Designing a nanobody against a fungal ubiquitin-like domain

How does a binder cover a surface where oily side chains sit among charges of both signs? Burying the oily ones is favorable, but a charge stripped of water needs a polar partner. That is the problem posed by this site, spread over strands, helix and loops, on a ubiquitin-like domain-containing protein from Sphaerosporella brunnea.

The target sequence: MGKNQRSTPPDGADIVVVITAHGLIDPMTIRVPAGETLQWLCYLLAHEFGIVSDHIVFIDEEGNSLPPMNHRVANLCYHGLQYQQFPRGWGYRFEAVIDE

The starting nanobody: QVQLVESGGGLVQAGGSLRLSCAVSGRSFSIYAMGWFRQAPGKEREFVAGISMSGGSTYVADSAKGRFTISRDNAKNSVYLQMDSLKPEDTALYYCAAALGDFSGEPLDEAFIQYWGQGTQVTVSS

The two are predicted to dock like this:
């Protein structure tokens, strides 16, 4: 096997986030520093998309809203998201929706 | 659109110095960790140096440690690579790169690079 099974991030670990968004062809892979929040990620994406951050909503693969923006990205495993291994590190996959 | 434009490359004798600049056009680049990669003919592109979003943390590859220094000026949307004690092995096309997210005290991973410059040639003669 050799596979590490992790249900939660180690303390202090940076988090890989794989973001899909309507209007993007390819997912974005983002390195979120340990301790940063969904709000931090939202500001980064708003800058990248050239939009106001208030228009970004995060949803999981089942279409459910993620927790409020002040939550740490590392803690998403406590809110129904699977902490999983990607090619460039461990983290989460979810969608950014632009609410016009 | 964010674009990266490198400058400062050229021909230099071994032992000499060069300073590369990378200007980011369009808007503030303060939300990107920045770095330099290089590619010599017939080789894979390799990481050279990286700097965190704030500029508070840098990392230089072992092959360049002690000789190259990376810095950034967020007010001027610019990143710099000071290259001292140059060797023929440093001959390569040098690329500026902007990463999504932050990197502190570690090499930038190409998987996170959102924007690449077109490169500036550095040639070090014996």
């Amino acid at each position: 096997m050799g596979k590490n099974q992790r249900s939660t991030p180690p303390d202090g670990a940076d988090i890989v986030v794989v973001i899909t968004a309507h209007g993007l062809i390819d997912p974005m892979t983002i390195r979120v520093p340990a301790g940063e929040t969904l709000q931090w990620l939202c500001y980064l994406l708003a800058h990248e998309f050239g939009i106001v951050s208030d228009h970004i909503v995060f949803i999981d693969e089942e279409g459910n809203s993620l927790p409020p923006m002040n939550h740490r990205v590392a803690n998403l495993c406590y809110h129904g998201l699977q902490y999983q291994q990607f090619p460039r590190g461990w983290g989460y996959r979810f969608e950014a929706v632009i609410d016009e | 659109q964010v674009q990266l434009v490198e400058s400062g490359g050229g021909l230099v004798q071994a032992g000499g110095s060069l300073r590369l600049s990378c200007a980011v056009s369009g808007r503030s680049f303060s939300i990107y960790a920045m770095g330099w990669f290089r590619q010599a003919p017939g080789k894979e592109r390799e990481f050279v140096a990286g700097i965190s979003m704030s500029g508070g943390s840098t990392y230089v590859a072992d092959s360049a440690k002690g000789r190259f220094t990376i810095s950034r000026d967020n007010a001027k949307n610019s990143v710099y690579l000071q290259m001292d004690s140059l060797k023929p092995e440093d001959t390569a096309l040098y690329y500026c790169a902007a990463a999504l997210g932050d990197f502190s005290g570690e090499p930038l991973d190409e998987a996170f690079i959102q924007y690449w410059g077109q490169g500036t040639q550095v040639t070090v003669s014996s």

All structures here are computed rather than measured, so every effect on binding is a prediction. Residues are numbered sequentially along each chain, not by an antibody scheme. Each variant alters one of the nanobody's binding loops, CDR1 to CDR3, and is compared with the baseline, the best design so far.

1. Y115I replaces a CDR3 tyrosine that rests against the target's E48 and hydrogen-bonds to it. I'd call it a heavy loser for predicted binding. No reliable pose emerges, but isoleucine has no polar group to offer the glutamate, which may be the trouble.

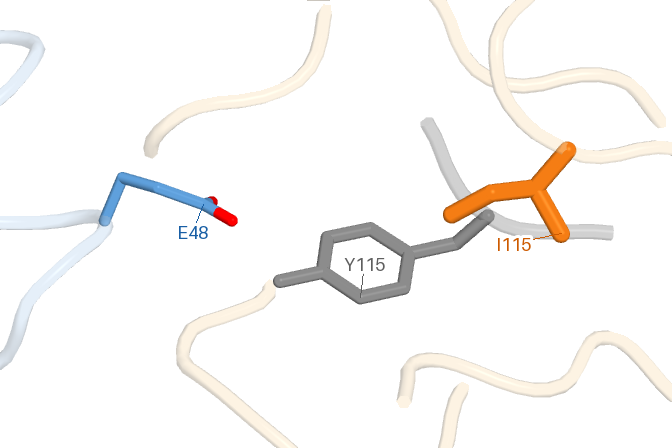
Y115I beside target E48, with the old side chain gray, the new one orange and target residues blue. Each close-up shows one of several predicted models, with close polar atoms joined by dashes; the text follows the consensus of the predictions, so the two can differ.

2. Y115H swaps the same partner of target E48 for histidine. It is worth a look because it improves predicted binding, and it becomes the baseline. H115 keeps the hydrogen bond, although binder R27 loses its bond to the target's H47 backbone and binder Q114 loses its bond to E48. A polar ring seems to suit this spot, though the contacts don't explain why histidine beats tyrosine.

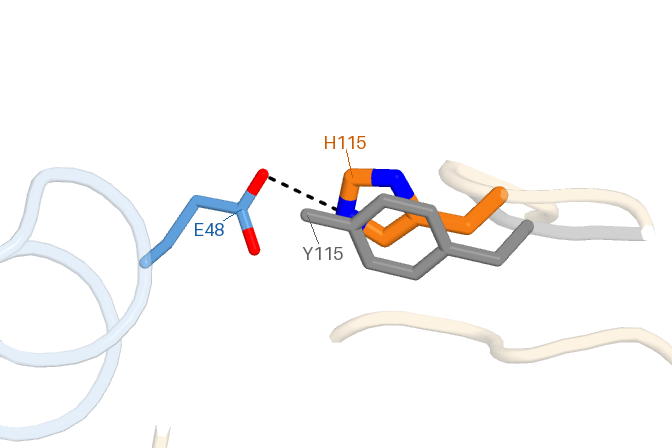
Y115H beside target E48.

3. L100F changes a CDR3 leucine nestled against target M28, I30 and E48. We'd expect this variant to bind far more weakly than the baseline. Its placement on the target is too uncertain to read contacts from. Both residues are hydrophobic, so the rigid ring's size and shape are the likely obstacle.

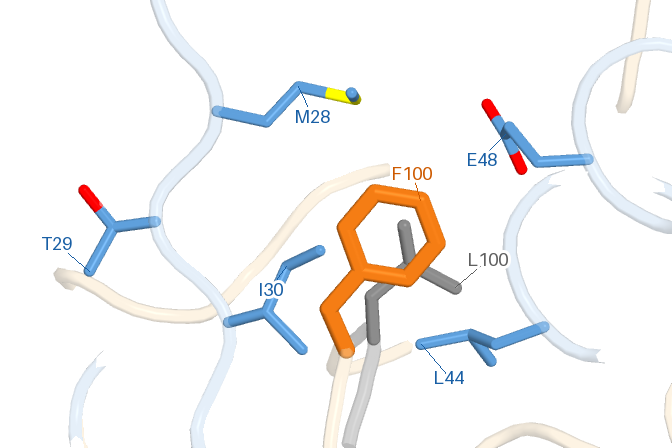
L100F among target M28, T29, I30, L44 and E48.

4. A111E puts an acid in place of a CDR3 alanine that touches target R88. Modelled with the target, it is seemingly a stronger binder, and the change is kept. E111 forms a salt bridge with R88 and a hydrogen bond with target T29, lying against both. Glutamate probably gains by reaching polar partners that a methyl group cannot use.

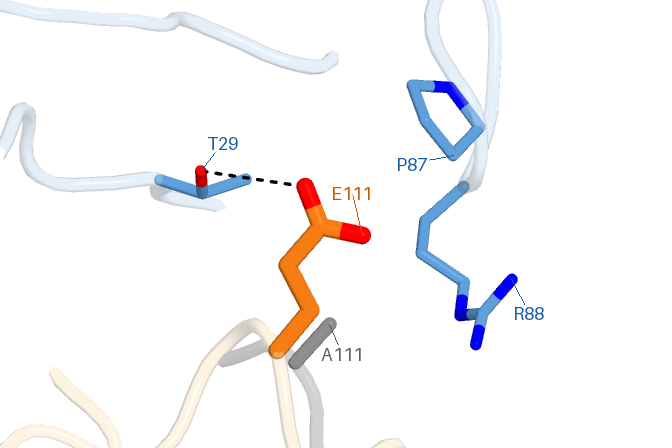
A111E with target T29, P87 and R88.

5. S28P alters a CDR1 serine that only grazes target H47. The change renders the binder stickier in the prediction and joins Y115H and A111E in the baseline. Proline sits against H47, and binder D102 gains contact with target W40. The ring may both add contact surface and steady the loop by restricting its backbone.

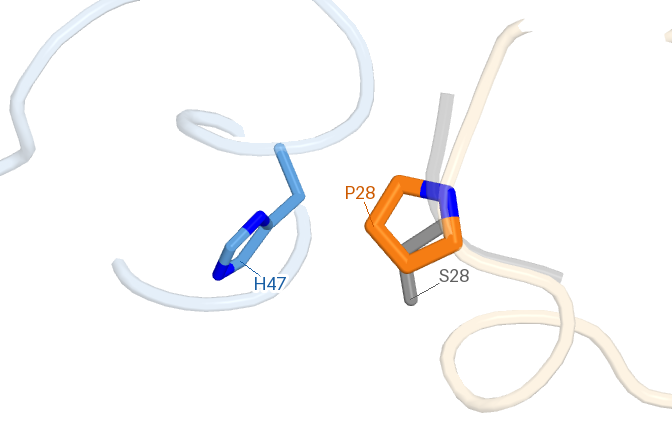
S28P beside target H47.

6. L100M revisits the CDR3 leucine, which in this baseline touches target I30, L44 and E48. I'd call it a loser for predicted binding. Methionine keeps those neighbors, reaches target M28 and makes a backbone-to-backbone hydrogen bond with target R31, so the contacts don't account for the decline. Holding a more flexible side chain still may carry a cost.

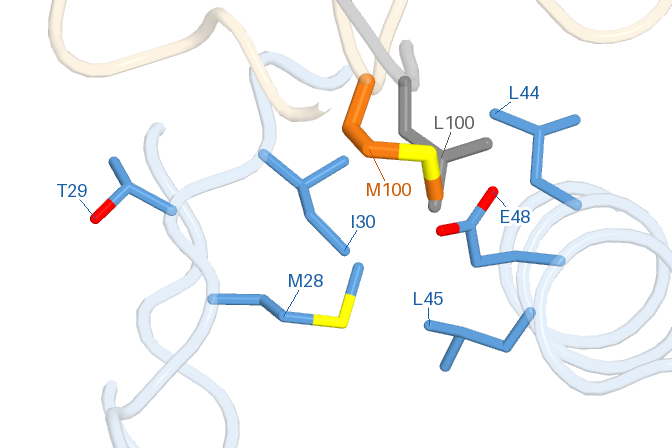
L100M among target M28, T29, I30, L44, L45 and E48.

7. G101S adds a small side chain to a CDR3 glycine that skims target I30, R31, W40 and L44. It deserves attention because it sharply impairs predicted binding. Serine touches R31 and hydrogen-bonds to its backbone, but binder D102 and F112 lose target W40 and V16, respectively. Even this little bulk may displace the loop, or the backbone may need a shape that glycine adopts most easily.

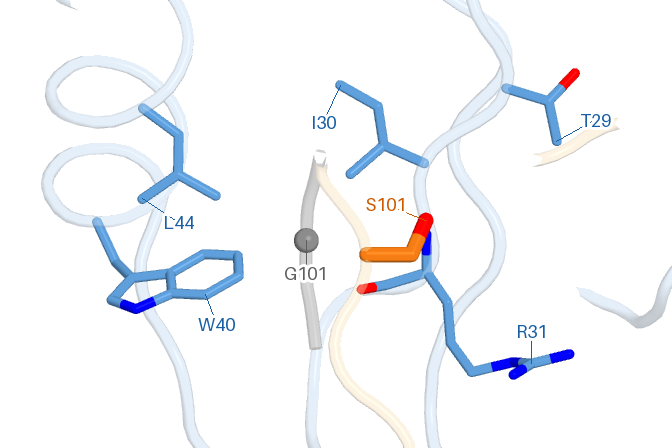
G101S among target T29, I30, R31, W40 and L44.

8. D102S shortens a CDR3 aspartate that contacts target P33 and W40 and bonds backbone to backbone with target R31. We'd expect weaker binding than the baseline's. Serine retains that bond and P33, and adds a hydrogen bond to the R31 backbone, but misses W40. Binder L100 and F112 also part from target L44 and V16. The lost packing plausibly outweighs the extra bond.

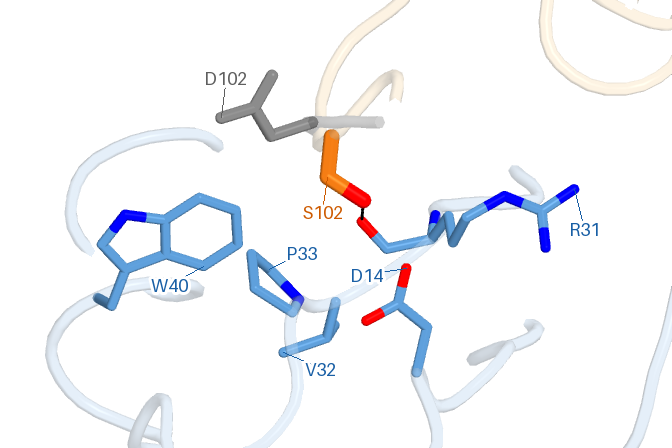
D102S with target D14, R31, V32, P33 and W40.

9. Q114L replaces a CDR3 glutamine in faint contact with target M28, T29 and E48. The modelled complex suggests a much weaker binder. Leucine presses on M28 and E48, while binder D102 loses target W40 and binder F112 loses target V16. Crowding the E48 charge with a side chain that cannot hydrogen-bond may be costly.

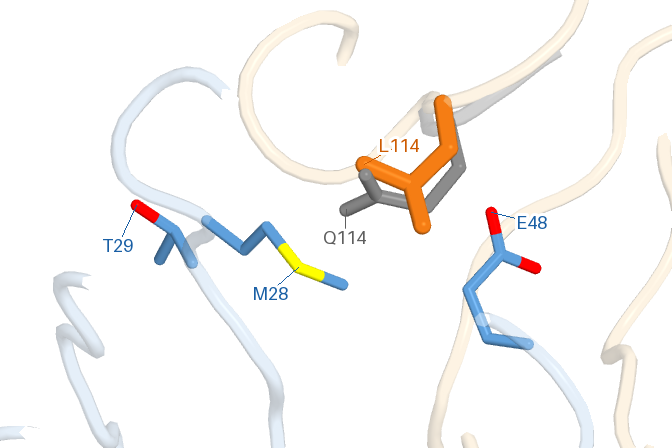
Q114L with target M28, T29 and E48.

10. D102Y puts an aromatic ring where the CDR3 aspartate meets target R31, P33 and W40. This leaves the binder far less sticky in the prediction. Tyrosine lies against target D14, R31 and P33, but the backbone hydrogen bond and the W40 contact are gone. The ring probably pushes the two backbones out of alignment.

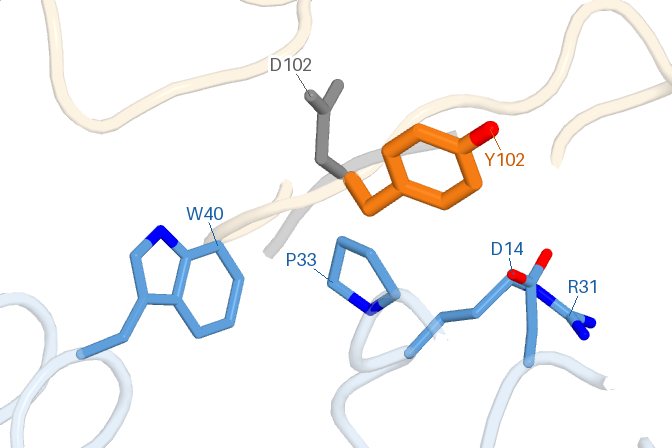
D102Y with target D14, R31, P33 and W40.

11. M53Y changes the CDR2 methionine that leans on target W40. I'd call it a loser by a wide margin for predicted binding. Tyrosine still touches W40, but binder D102 no longer does, and binder I31 loses target E48. Perhaps the stiffer, wider side chain fits only by shifting the neighboring loops.

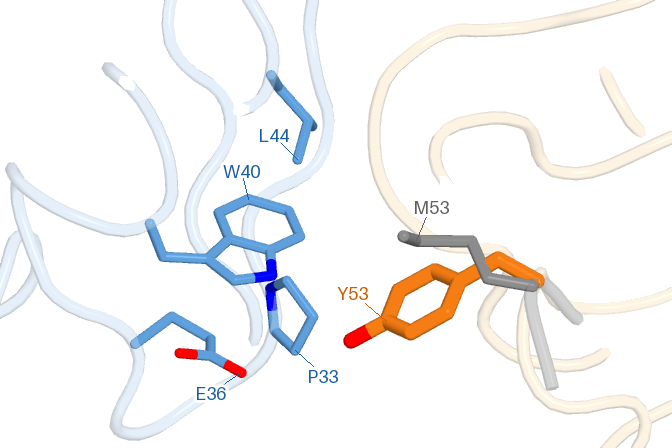
M53Y with target P33, E36, W40 and L44.

12. F112S removes a CDR3 ring surrounded by target V16, T29, I30, R31 and R88. It is instructive because it greatly weakens predicted binding. Serine merely brushes T29, and binder E111 loses its hold on that threonine too. The phenylalanine likely supplies both buried surface and support for its neighbor.

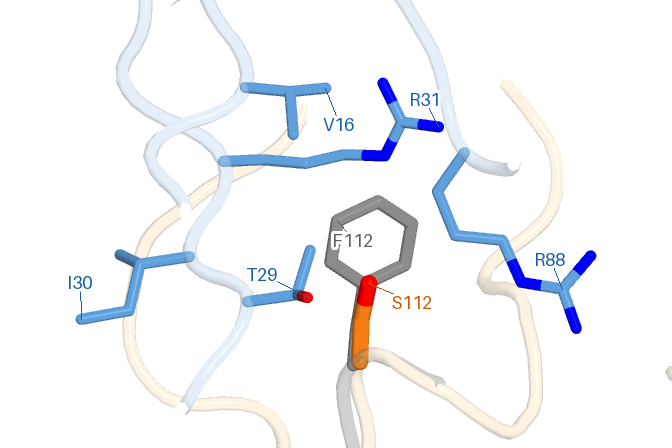
F112S among target V16, T29, I30, R31 and R88.

13. G101I places a branched hydrophobic side chain on the CDR3 glycine lying near target I30, R31, W40 and L44. We'd expect binding to fall far below the baseline's. No dependable pose is found. Despite the oily surroundings, the result fits the idea from G101S that there is little room here.

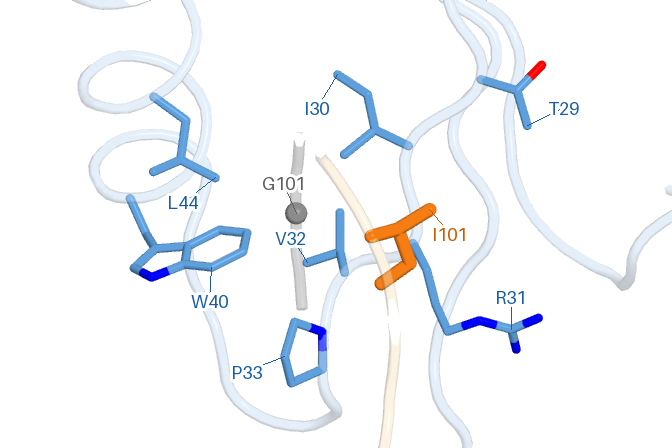
G101I laid onto the earlier design's pose, among target T29, I30, R31, V32, P33, W40 and L44.

14. P28V exchanges the CDR1 proline resting on target H47 for valine. In the modelled complex, it appears to be a weaker binder. Valine still meets H47, but binder R27 loses its bond to the H47 backbone, which the baseline has regained, and binder F112 loses target V16. Since both serine and valine trail proline, backbone restraint may matter more than the contact alone.

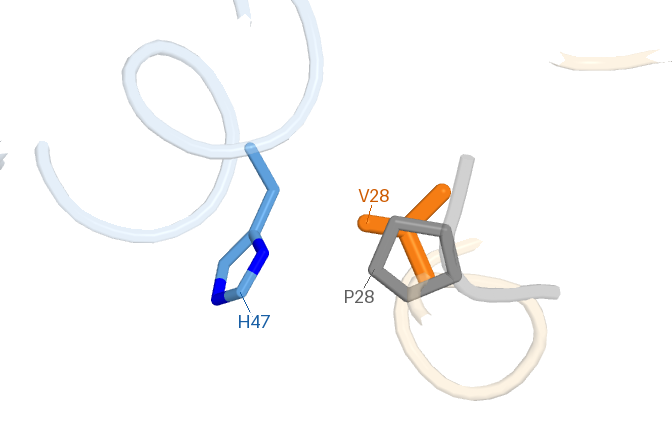
P28V beside target H47.

15. G101Y tries a large ring where the CDR3 glycine lightly touches target I30, R31, W40 and L44. The change is predicted to make the binder much less sticky, and the pose is again unreliable. With small polar, branched and aromatic replacements all faring badly, glycine's size or backbone freedom seems to be what counts.

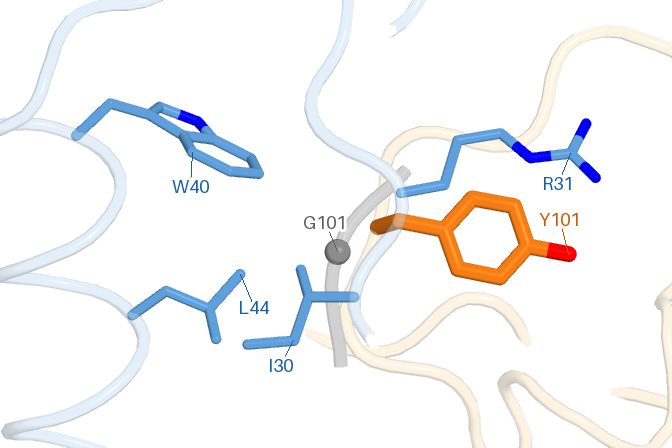
G101Y with target I30, R31, W40 and L44.

16. I31F enlarges a CDR1 isoleucine that spans target H47 and E48. I'd call it a big loser for predicted binding. Phenylalanine keeps only H47, while binder R27 stops resting on E48 and binder D102 leaves target W40. Binder L100 picks up target M28 and a backbone bond to target R31, apparently too little to compensate. The ring may unseat CDR1 from the helix.

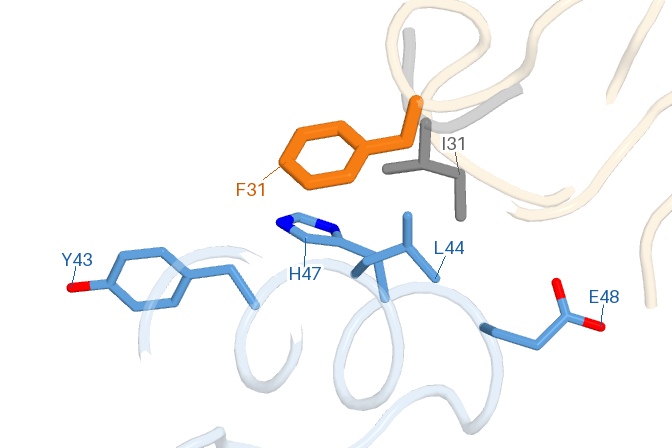
I31F with target Y43, L44, H47 and E48.

The best design overall is S28P+A111E+Y115H, which has a confidently modelled interface and is predicted to bind far better than the start.

Its sequence: QVQLVESGGGLVQAGGSLRLSCAVSGRPFSIYAMGWFRQAPGKEREFVAGISMSGGSTYVADSAKGRFTISRDNAKNSVYLQMDSLKPEDTALYYCAAALGDFSGEPLDEEFIQHWGQGTQVTVSS

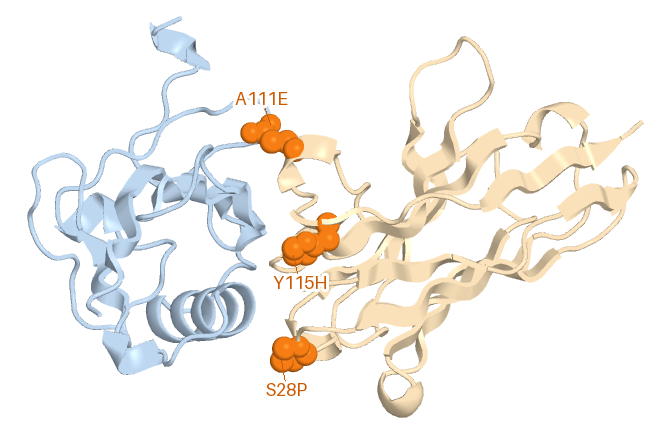
The final complex, with the target pale blue, the binder pale orange and the side chains of S28P+A111E+Y115H as orange spheres.

So what does this target want? The predictions favor a closely fitted CDR3 along the target's M28 to R31 strand. That means leucine at binder position 100, glycine at 101 and a broad hydrophobic ring, phenylalanine, at 112. At 102 they favor aspartate, which reaches target W40 while pairing its backbone with that of target R31.

Around this core, they favor polar partners for the target's charges. Binder D109 and E111 pair with target R88, and binder E106 with target R31. Target E48 takes hydrogen bonds from binder Y32 and H115, with glutamine preferred over leucine nearby at 114. The roles of Y32, E106 and D109 rest on modelled contacts alone, since no variant changes them. Against the helix, the preferred binder residues are a rigid proline at 28, a compact isoleucine at 31 and a pliable methionine at 53.

The predictions argue against aromatic rings at binder positions 31, 53, 100 and 102, a side chain at 101, a small residue at 112, and purely oily residues at 114 or 115. They also caution against trusting one new contact: several variants gain a hydrogen bond and are still predicted to bind more weakly.